Q: The target is the serine-protein kinase RsbW from Amycolatopsis.

Target sequence: MRDNEAAYSDVLPADPTALAPARHALRAWLTACGLPDEDVQDVLIAAGEACANAIEHGYRGTSTDKVLVRAVFGVDRLEIVISDRGTWRPPPLDRGTRGHGRRIMEQLMDKVTIDGGTEGTTVRLVKDLPPA

Starting minibinder: MSFEEMFEKVYEKYEDKFEKVFEKLEEKFGKIDEELEKELIEKAEKDIEDQKERLAKLFEKVKEELGDEELAEEIVESFIRTILDILLSVIAQ

This is the structural model for those sequences.
């Protein structure tokens, strides 16, 4: 009988300056949904890593490169999907030396799925919500 | 390395950025409302302190159970950077 789910959507330019406003907006939405502060912080860290990776995948110099952020706060889980539709890009030389973004997401979320291809990457983050 | 030592190590990397953020808060809000400036700084410091115990548990789990101190350090760094970004967005508004 539960039919109320909250949804969030945002479209970001593939620009590092978009991260701070996006974190602020997502924080406000998660808090309004009633997620406890410690869980909000974990989600913001994980989603921030995904958004930072998506922005890095975008090719500089095109205004059509966007990062899509969608979230659904449901009865038993929070699901966040971060997508990019990267255009052609040269291989990044510097970002791969650390390589820990997915592992960070995995420590903070209950499930992480990353589907990548030549036309972009989709990251799905799931946090299980305990019954009240 | 203990959680406290690692946290201080990572925080030192961002200390100058936090000082600049607090200076901008003072310039933007301090002339108008000194109480608001204090509240924003105290909020940031309280958020850091309230989350430190939970962060310490995660740090020890990653370090001891997964054997990966570099990953543990990066999680601490991501936490600190997230707080800094939120403060930056408040100033930019």
């Amino acid at each position: 009988m539960r039919d109320n789910e909250a949804a969030y959507s945002d479209v970001l330019p593939a620009d590092p300056t978009a991260l701070a406003p996006a974190r602020h907006a997502l924080r406000a939405w998660l808090t309004a949904c009633g997620l406890p502060d410690e869980d909000v912080q974990d989600v913001l860290i994980a989603a921030g890593e995904a958004c930072a990776n998506a922005i890095e995948h975008g090719y500089r110099g095109t205004s059509t490169d966007k990062v899509l952020v969608r979230a659904v706060f449901g009865v038993d889980r929070l699901e966040i999907v971060i997508s990019d539709r990267g255009t052609w890009r040269p291989p990044p030389l510097d970002r791969g030396t650390r390589g820990h973004g997915r592992r960070i997401m995995e420590q903070l979320m209950d499930k992480v799925t990353i589907d990548g291809g030549t036309e972009g990457t989709t990251v799905r983050l799931v946090k299980d919500l305990p019954p009240a | 390395m203990s959680f406290e030592e690692m946290f201080e190590k990572v925080y030192e990397k961002y200390e100058d950025k936090f000082e600049k953020v607090f200076e901008k808060l003072e310039e933007k809000f301090g002339k108008i409302d000194e109480e608001l400036e204090k509240e924003l700084i105290e909020k940031a410091e309280k958020d850091i302190e309230d989350q430190k115990e939970r962060l310490a548990k995660l740090f020890e789990k990653v370090k001891e159970e997964l054997g990966d101190e570099e990953l543990a350090e990066e999680i601490v760094e991501s936490f600190i950077r997230t707080i800094l970004d939120i403060l930056l967005s408040v100033i930019a508004q």

A: All structures and outcomes here are computed, so every statement about binding is a prediction and not a measurement.

Q: What does p.Glu23Lys do in the binder's first helix?

A: The mutant comes out level with the starting design in the prediction. Neither glutamate nor lysine keeps a steady contact with the target, which probably explains why reversing the charge matters so little. The starting design remains the parent.

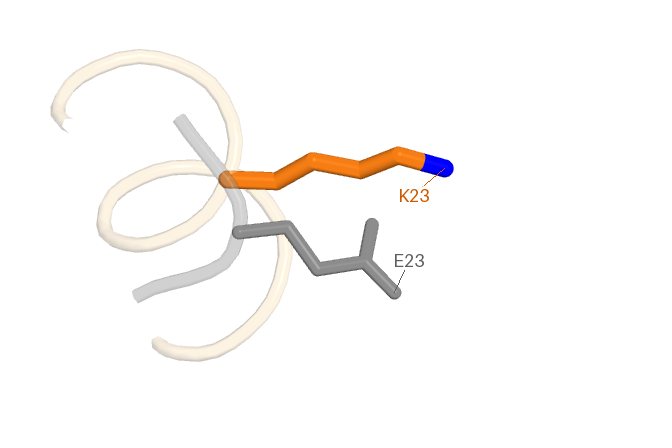
The p.Glu23Lys site has no target residue near enough to draw; close-ups show the old side chain in gray, the new one in orange and target residues in blue. Throughout, dashed lines are the polar contacts of just the one model drawn; the text counts only contacts that most of the models share.

Q: How about p.Leu58Ile, in the second helix?

A: The prediction is about even, so leucine stays. It grazes the target's Gln107 and Leu108, while isoleucine grazes only Leu108. The binder's Arg54 also ends up near the like-charged Lys127 of the target. So light a contact seems to tolerate either hydrophobic shape.

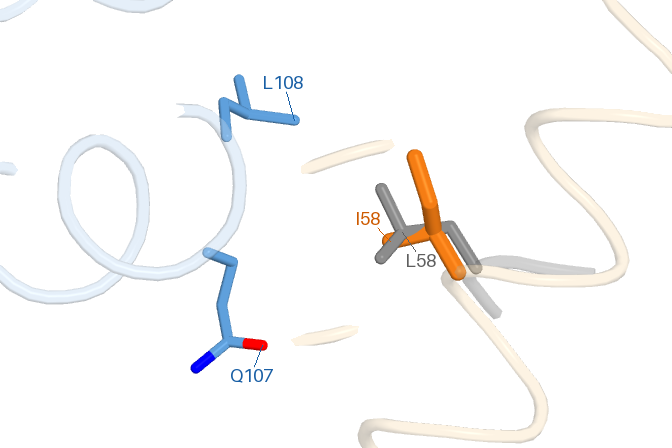
Binder mutation p.Leu58Ile with target residues Gln107 and Leu108.

Q: And p.Glu70Asp, in the third helix?

A: It comes out neither ahead nor behind, and is not kept. Glutamate rests against the target's His100, which the shorter aspartate only brushes. The charge is preserved, and the extra reach apparently adds little.

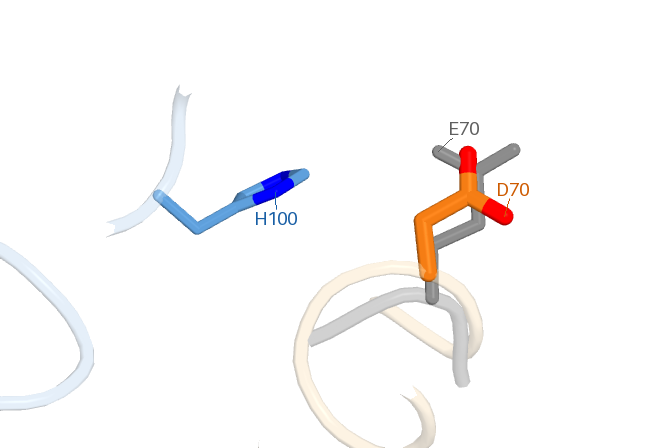
Binder mutation p.Glu70Asp with target residue His100.

Q: What happens with p.Ser78His, further along that helix?

A: This mutant comes out far ahead in the prediction and becomes the parent. Serine offers a hydrogen bond to the target's Glu49. Histidine keeps that bond and also lays its ring against the target's Ile45, Glu49 and Ile104, plausibly filling space that serine leaves empty.

The pose shifts too. The binder's Asp47 gains a salt bridge to the target's Arg23 and hydrogen-bonds to its His24 while lying against it. Meanwhile, binder Arg54 leaves target Glu38, binder Leu71 leaves target His100, and binder Glu74 loses its hydrogen bond to that histidine. The benefit may therefore come from the new seating as well as from the ring.

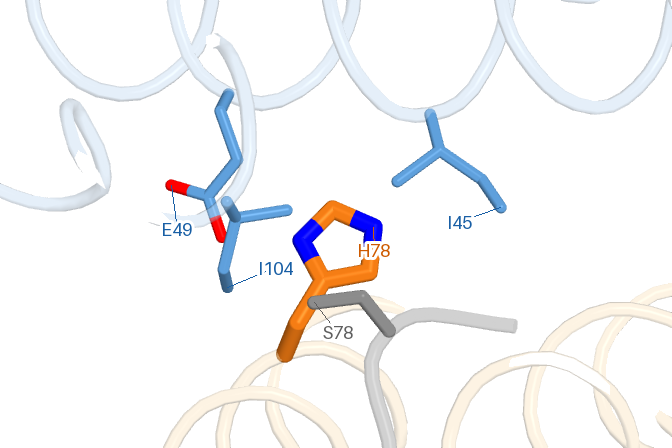
Binder mutation p.Ser78His with target residues Ile45, Glu49 and Ile104.

Q: What about p.Asp68Ala, in the loop between the second and third helices?

A: It falls far behind the parent in the prediction and is dropped. Aspartate forms a salt bridge with the target's Arg103, which a methyl group cannot do, and the mutant has no reliable placement on the target. That charge pair may anchor this end of the binder, though aspartate could also help shape the loop.

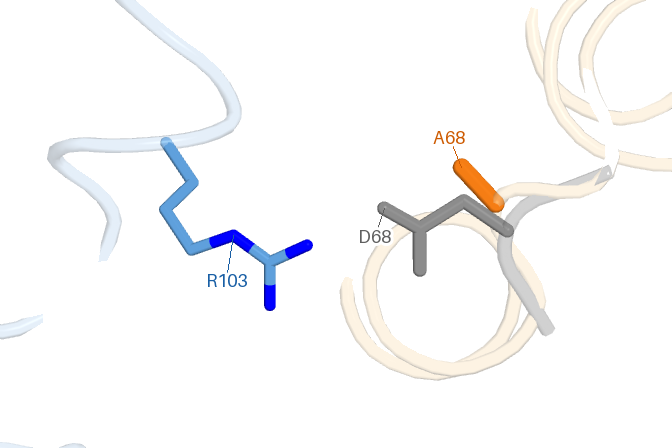
Binder mutation p.Asp68Ala, overlaid on the parent's pose, with target residue Arg103.

Q: How does p.Gln51Glu fare in the second helix?

A: Far behind in the prediction, so glutamine stays. It lies against the target's Arg23, and with glutamate the binder's position becomes uncertain. An acid beside an arginine looks attractive, so the contact does not explain this result.

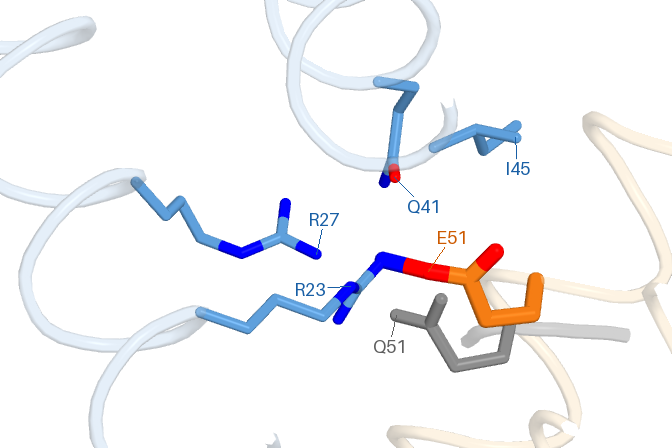
Binder mutation p.Gln51Glu with target residues Arg23, Arg27, Gln41 and Ile45.

Q: And p.Arg54His, a turn further on?

A: The prediction puts it ahead, and it is carried forward alongside His78. In the parent, arginine leans on the target's Gln41 and Ile45. Histidine holds those contacts and adds a hydrogen bond to the target's Asp42. A shorter polar side chain may sit more comfortably here than a long, flexible, charged one.

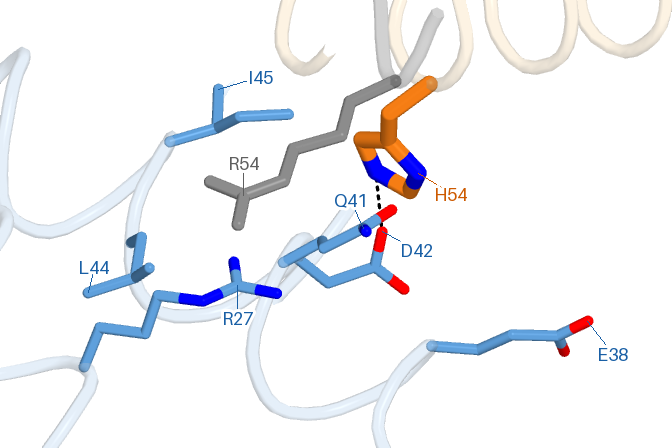
Binder mutation p.Arg54His with target residues Arg27, Glu38, Gln41, Asp42, Leu44 and Ile45.

Q: What does p.Leu71Gln do near the start of the third helix?

A: It comes out far behind in the prediction and is discarded. Leucine nestles against the target's Arg103, Ile104 and Gln107, whereas glutamine reaches only Gln107. A polar amide is probably a poor partner for the isoleucine and the nonpolar stretch of the arginine side chain.

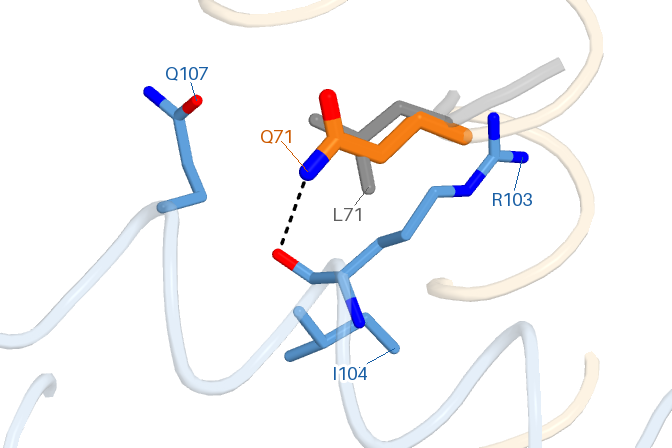
Binder mutation p.Leu71Gln with target residues Arg103, Ile104 and Gln107.

Q: What about p.Ile75Trp, on the same face of that helix?

A: The mutant lands behind the parent in the prediction, and isoleucine stays. Isoleucine only skims the target's Ile104, while tryptophan presses against its Ile45, Ile104 and Leu108. Further off, the binder's Leu88 and Ser89 gain contact with the target's Thr17 and Pro21, respectively.

However, binder Gln51 parts from target Arg23, Leu58 from target Leu108, and Leu71 from target Ile104. The large ring seems to make its contacts at its neighbors' expense.

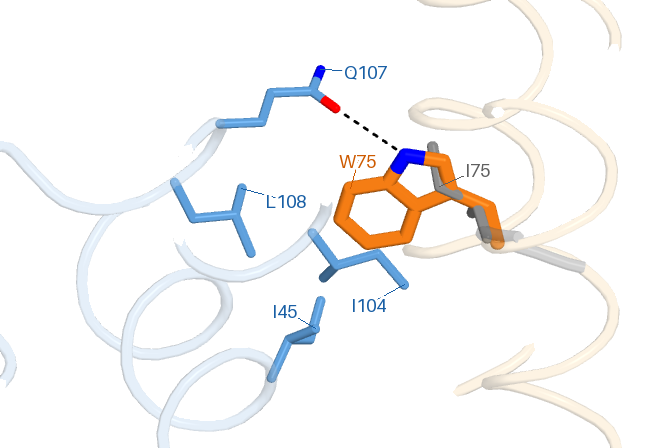
Binder mutation p.Ile75Trp with target residues Ile45, Ile104, Gln107 and Leu108.

Q: Back in the second helix, what comes of p.His54Ser?

A: A predicted tie, so the parent keeps histidine. Serine gives up the contact with the target's Ile45 and the hydrogen bond to its Asp42, but stays against its Gln41 and hydrogen-bonds there. Binder Lys57 gains a salt bridge with target Glu38, and binder Ile75 settles against target Ile104, while binder Leu71 leaves target Gln107. These exchanges may cancel out, and they suggest that the Asp42 bond is replaceable.

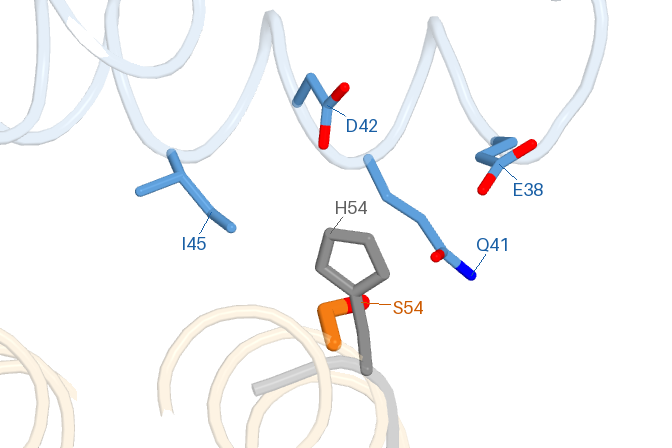
Binder mutation p.His54Ser with target residues Glu38, Gln41, Asp42 and Ile45.

Q: And next door, p.Leu55Tyr?

A: In the prediction it comes out far behind, and it is not kept. Both side chains touch the target's Ile45. With tyrosine, binder Ile75 gains contact with target Ile104, but binder Glu74 loses it, and binder His78 comes away from target Ile45. The bulkier ring may disturb the packing around His78.

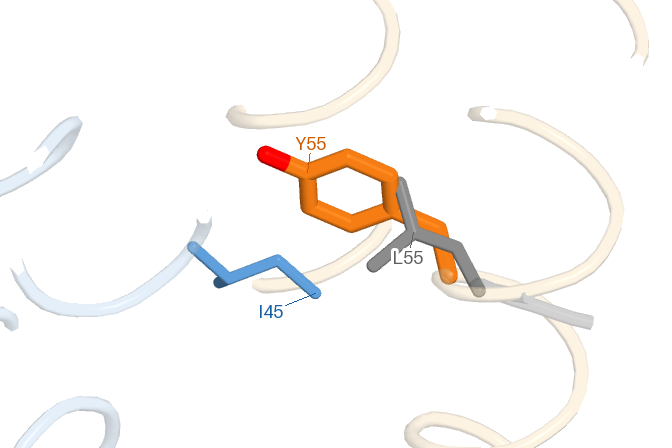
Binder mutation p.Leu55Tyr with target residue Ile45.

Q: What does p.Leu55Glu do at the same position?

A: It also finishes far behind in the prediction. Glutamate still meets the target's Ile45, but sets a charge against a hydrophobic side chain, which is likely costly. Together, these mutants suggest that the site needs something both nonpolar and modest in size. Leucine stays.

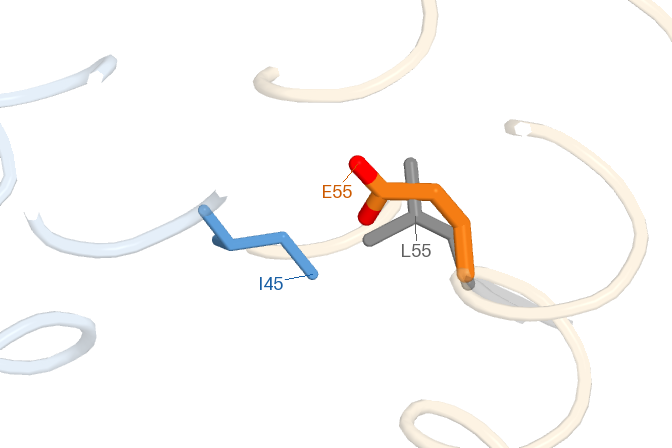
Binder mutation p.Leu55Glu with target residue Ile45.

Q: How about p.Ser89Leu, near the end of the third helix?

A: The prediction leaves it far behind, and serine is retained. Serine lightly touches the target's Thr17, Ala20 and Pro21, while the leucine mutant has no dependable docked arrangement. There may be too little room for leucine where the helices approach, although no trustworthy structure shows a clash.

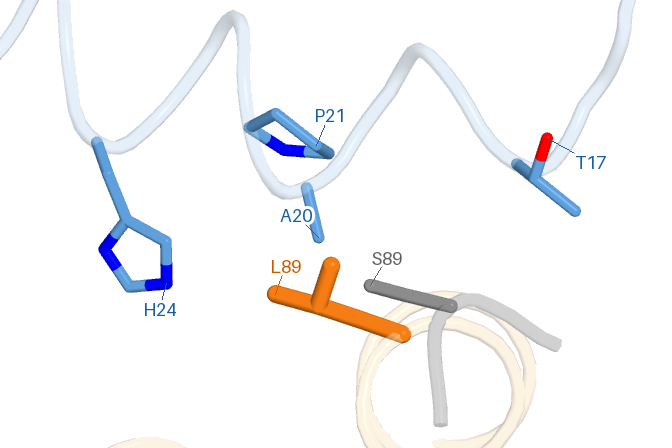
Binder mutation p.Ser89Leu with target residues Thr17, Ala20, Pro21 and His24.

Q: What happens with p.Glu74Gln, earlier in that helix?

A: It comes out about level in the prediction, leaving the parent unchanged. Glutamate forms a salt bridge with the target's Arg103 and lies against its Ile104. Glutamine keeps only the Ile104 contact. This particular salt bridge appears dispensable, perhaps because the binder's Asp68 can also pair with that arginine.

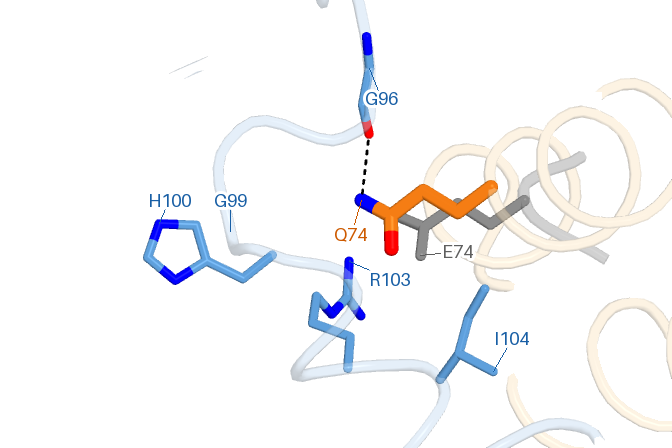
Binder mutation p.Glu74Gln with target residues Gly96, Gly99, His100, Arg103 and Ile104.

Q: And p.Ala92Gly, at the tip of the third helix?

A: That mutant comes out behind in the prediction, so alanine stays. Its methyl group rests on the target's Thr17, and glycine makes no lasting contact. Glycine also tends to loosen helices, so both effects could contribute.

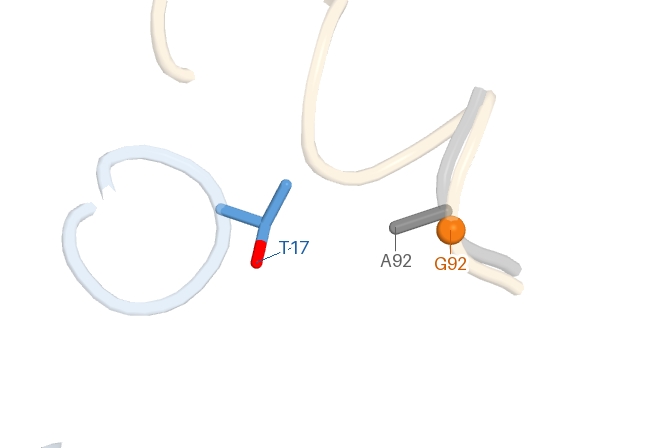
Binder mutation p.Ala92Gly with target residue Thr17.

Q: What about p.Glu77Leu, in the middle of that helix?

A: It ends up far behind in the prediction and is set aside. Glutamate has no steady target contact, yet the leucine mutant cannot be placed with confidence. The contacts offer no explanation.

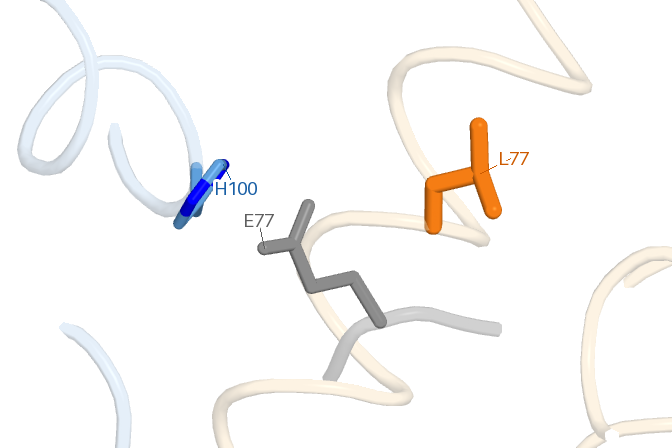
Binder mutation p.Glu77Leu, overlaid on the parent's pose, with target residue His100.

Q: How does p.Leu71Tyr fare?

A: Far behind the parent in the prediction, so leucine stays. Tyrosine touches the same target residues, Arg103, Ile104 and Gln107, so lost partners do not account for it. Considering the glutamine mutant as well, the site seems to prefer leucine's compact, wholly nonpolar shape.

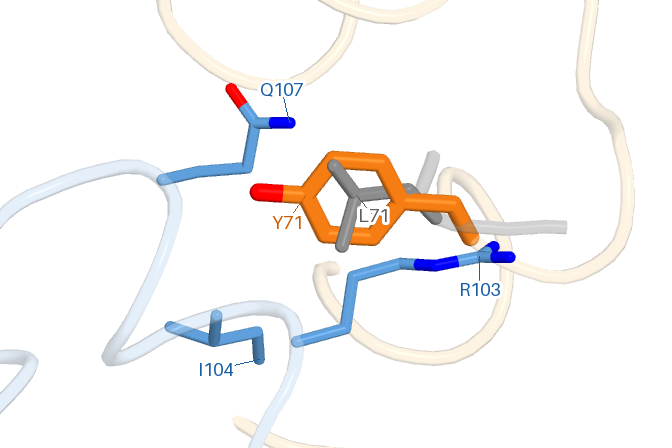
Binder mutation p.Leu71Tyr with target residues Arg103, Ile104 and Gln107.

Q: What does p.Leu66Gln do at the end of the second helix?

A: It comes out ahead in the prediction and joins His54 and His78 in the parent. Leucine merely brushes the target's Gln107, whereas glutamine hydrogen-bonds to it, and the binder's Val62 also comes to rest against that residue. An amide can both donate and accept hydrogen bonds, which probably suits this polar neighbor better.

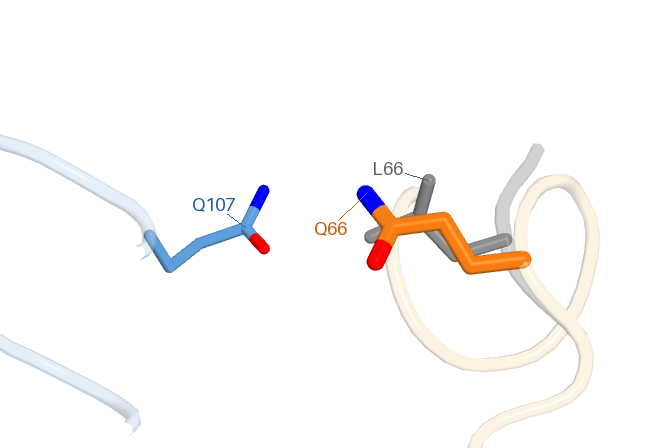
Binder mutation p.Leu66Gln with target residue Gln107.

Q: With Gln66 in place, what does p.Leu71Tyr do?

A: The prediction puts it behind the new parent, and it is not kept. Tyrosine again meets the target's Arg103, Ile104 and Gln107, as leucine does, but the binder's Val62 loses its contact with target Gln107. The ring may be too bulky for the surrounding side chains to settle.

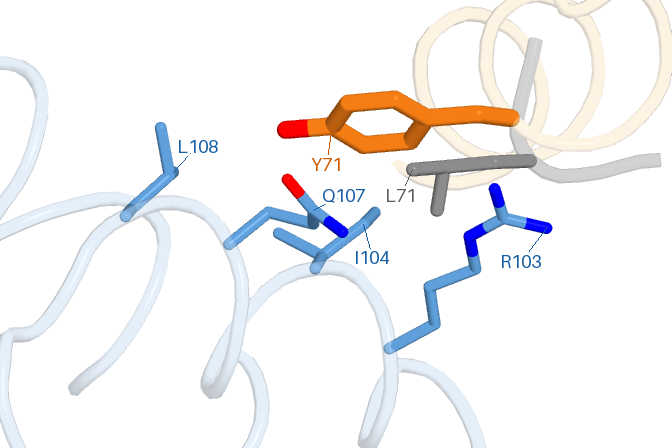
Binder mutation p.Leu71Tyr with target residues Arg103, Ile104, Gln107 and Leu108.

Q: Which design is best overall?

A: The one carrying p.Arg54His/p.Leu66Gln/p.Ser78His. It comes out far ahead of the starting design in the prediction, with a confidently modelled interface.

Final sequence: MSFEEMFEKVYEKYEDKFEKVFEKLEEKFGKIDEELEKELIEKAEKDIEDQKEHLAKLFEKVKEEQGDEELAEEIVEHFIRTILDILLSVIAQ

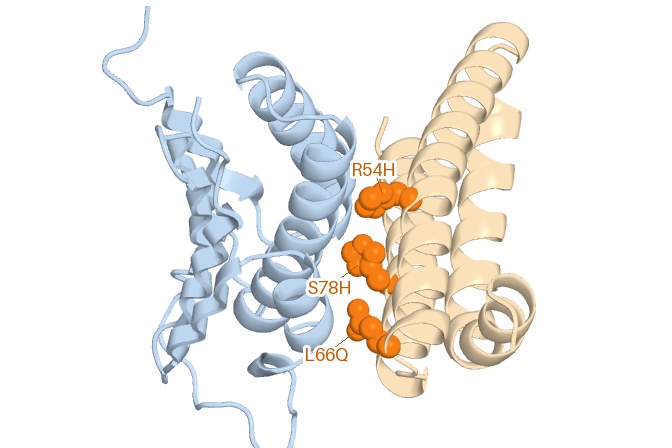
The whole final complex, with the target in pale blue, the binder in pale orange and the side chains that differ from the start as orange spheres.

Q: What does this target want from a binder?

A: The predictions favor a snug center over the target's Ile45, Ile104 and Leu108, supplied by the binder's Leu55, Leu58, Leu71 and Ile75. Beside it they favor histidine at binder position 78, which covers target Ile45 while hydrogen-bonding to target Glu49. Position 54 does best with a shorter polar residue, histidine or serine, near target Gln41.

At one end, they favor binder Asp68 paired with target Arg103, and Gln66 bonded to target Gln107. At the other, they favor keeping the small Ser89 and Ala92 against the target's Pro21 and Thr17, and neutral Gln51 against its Arg23. The final model also pairs binder Asp47 with target Arg23 and binder Arg81 with target Glu49, though neither is tested by mutation.

Conservative changes at binder positions 58, 70 and 74 are tolerated, as is charge reversal at 23. The predictions disfavor large aromatic rings at 55, 71 and 75, glutamate at 51 or 55, glutamine at 71, alanine at 68, leucine at 77 or 89, and glycine at 92.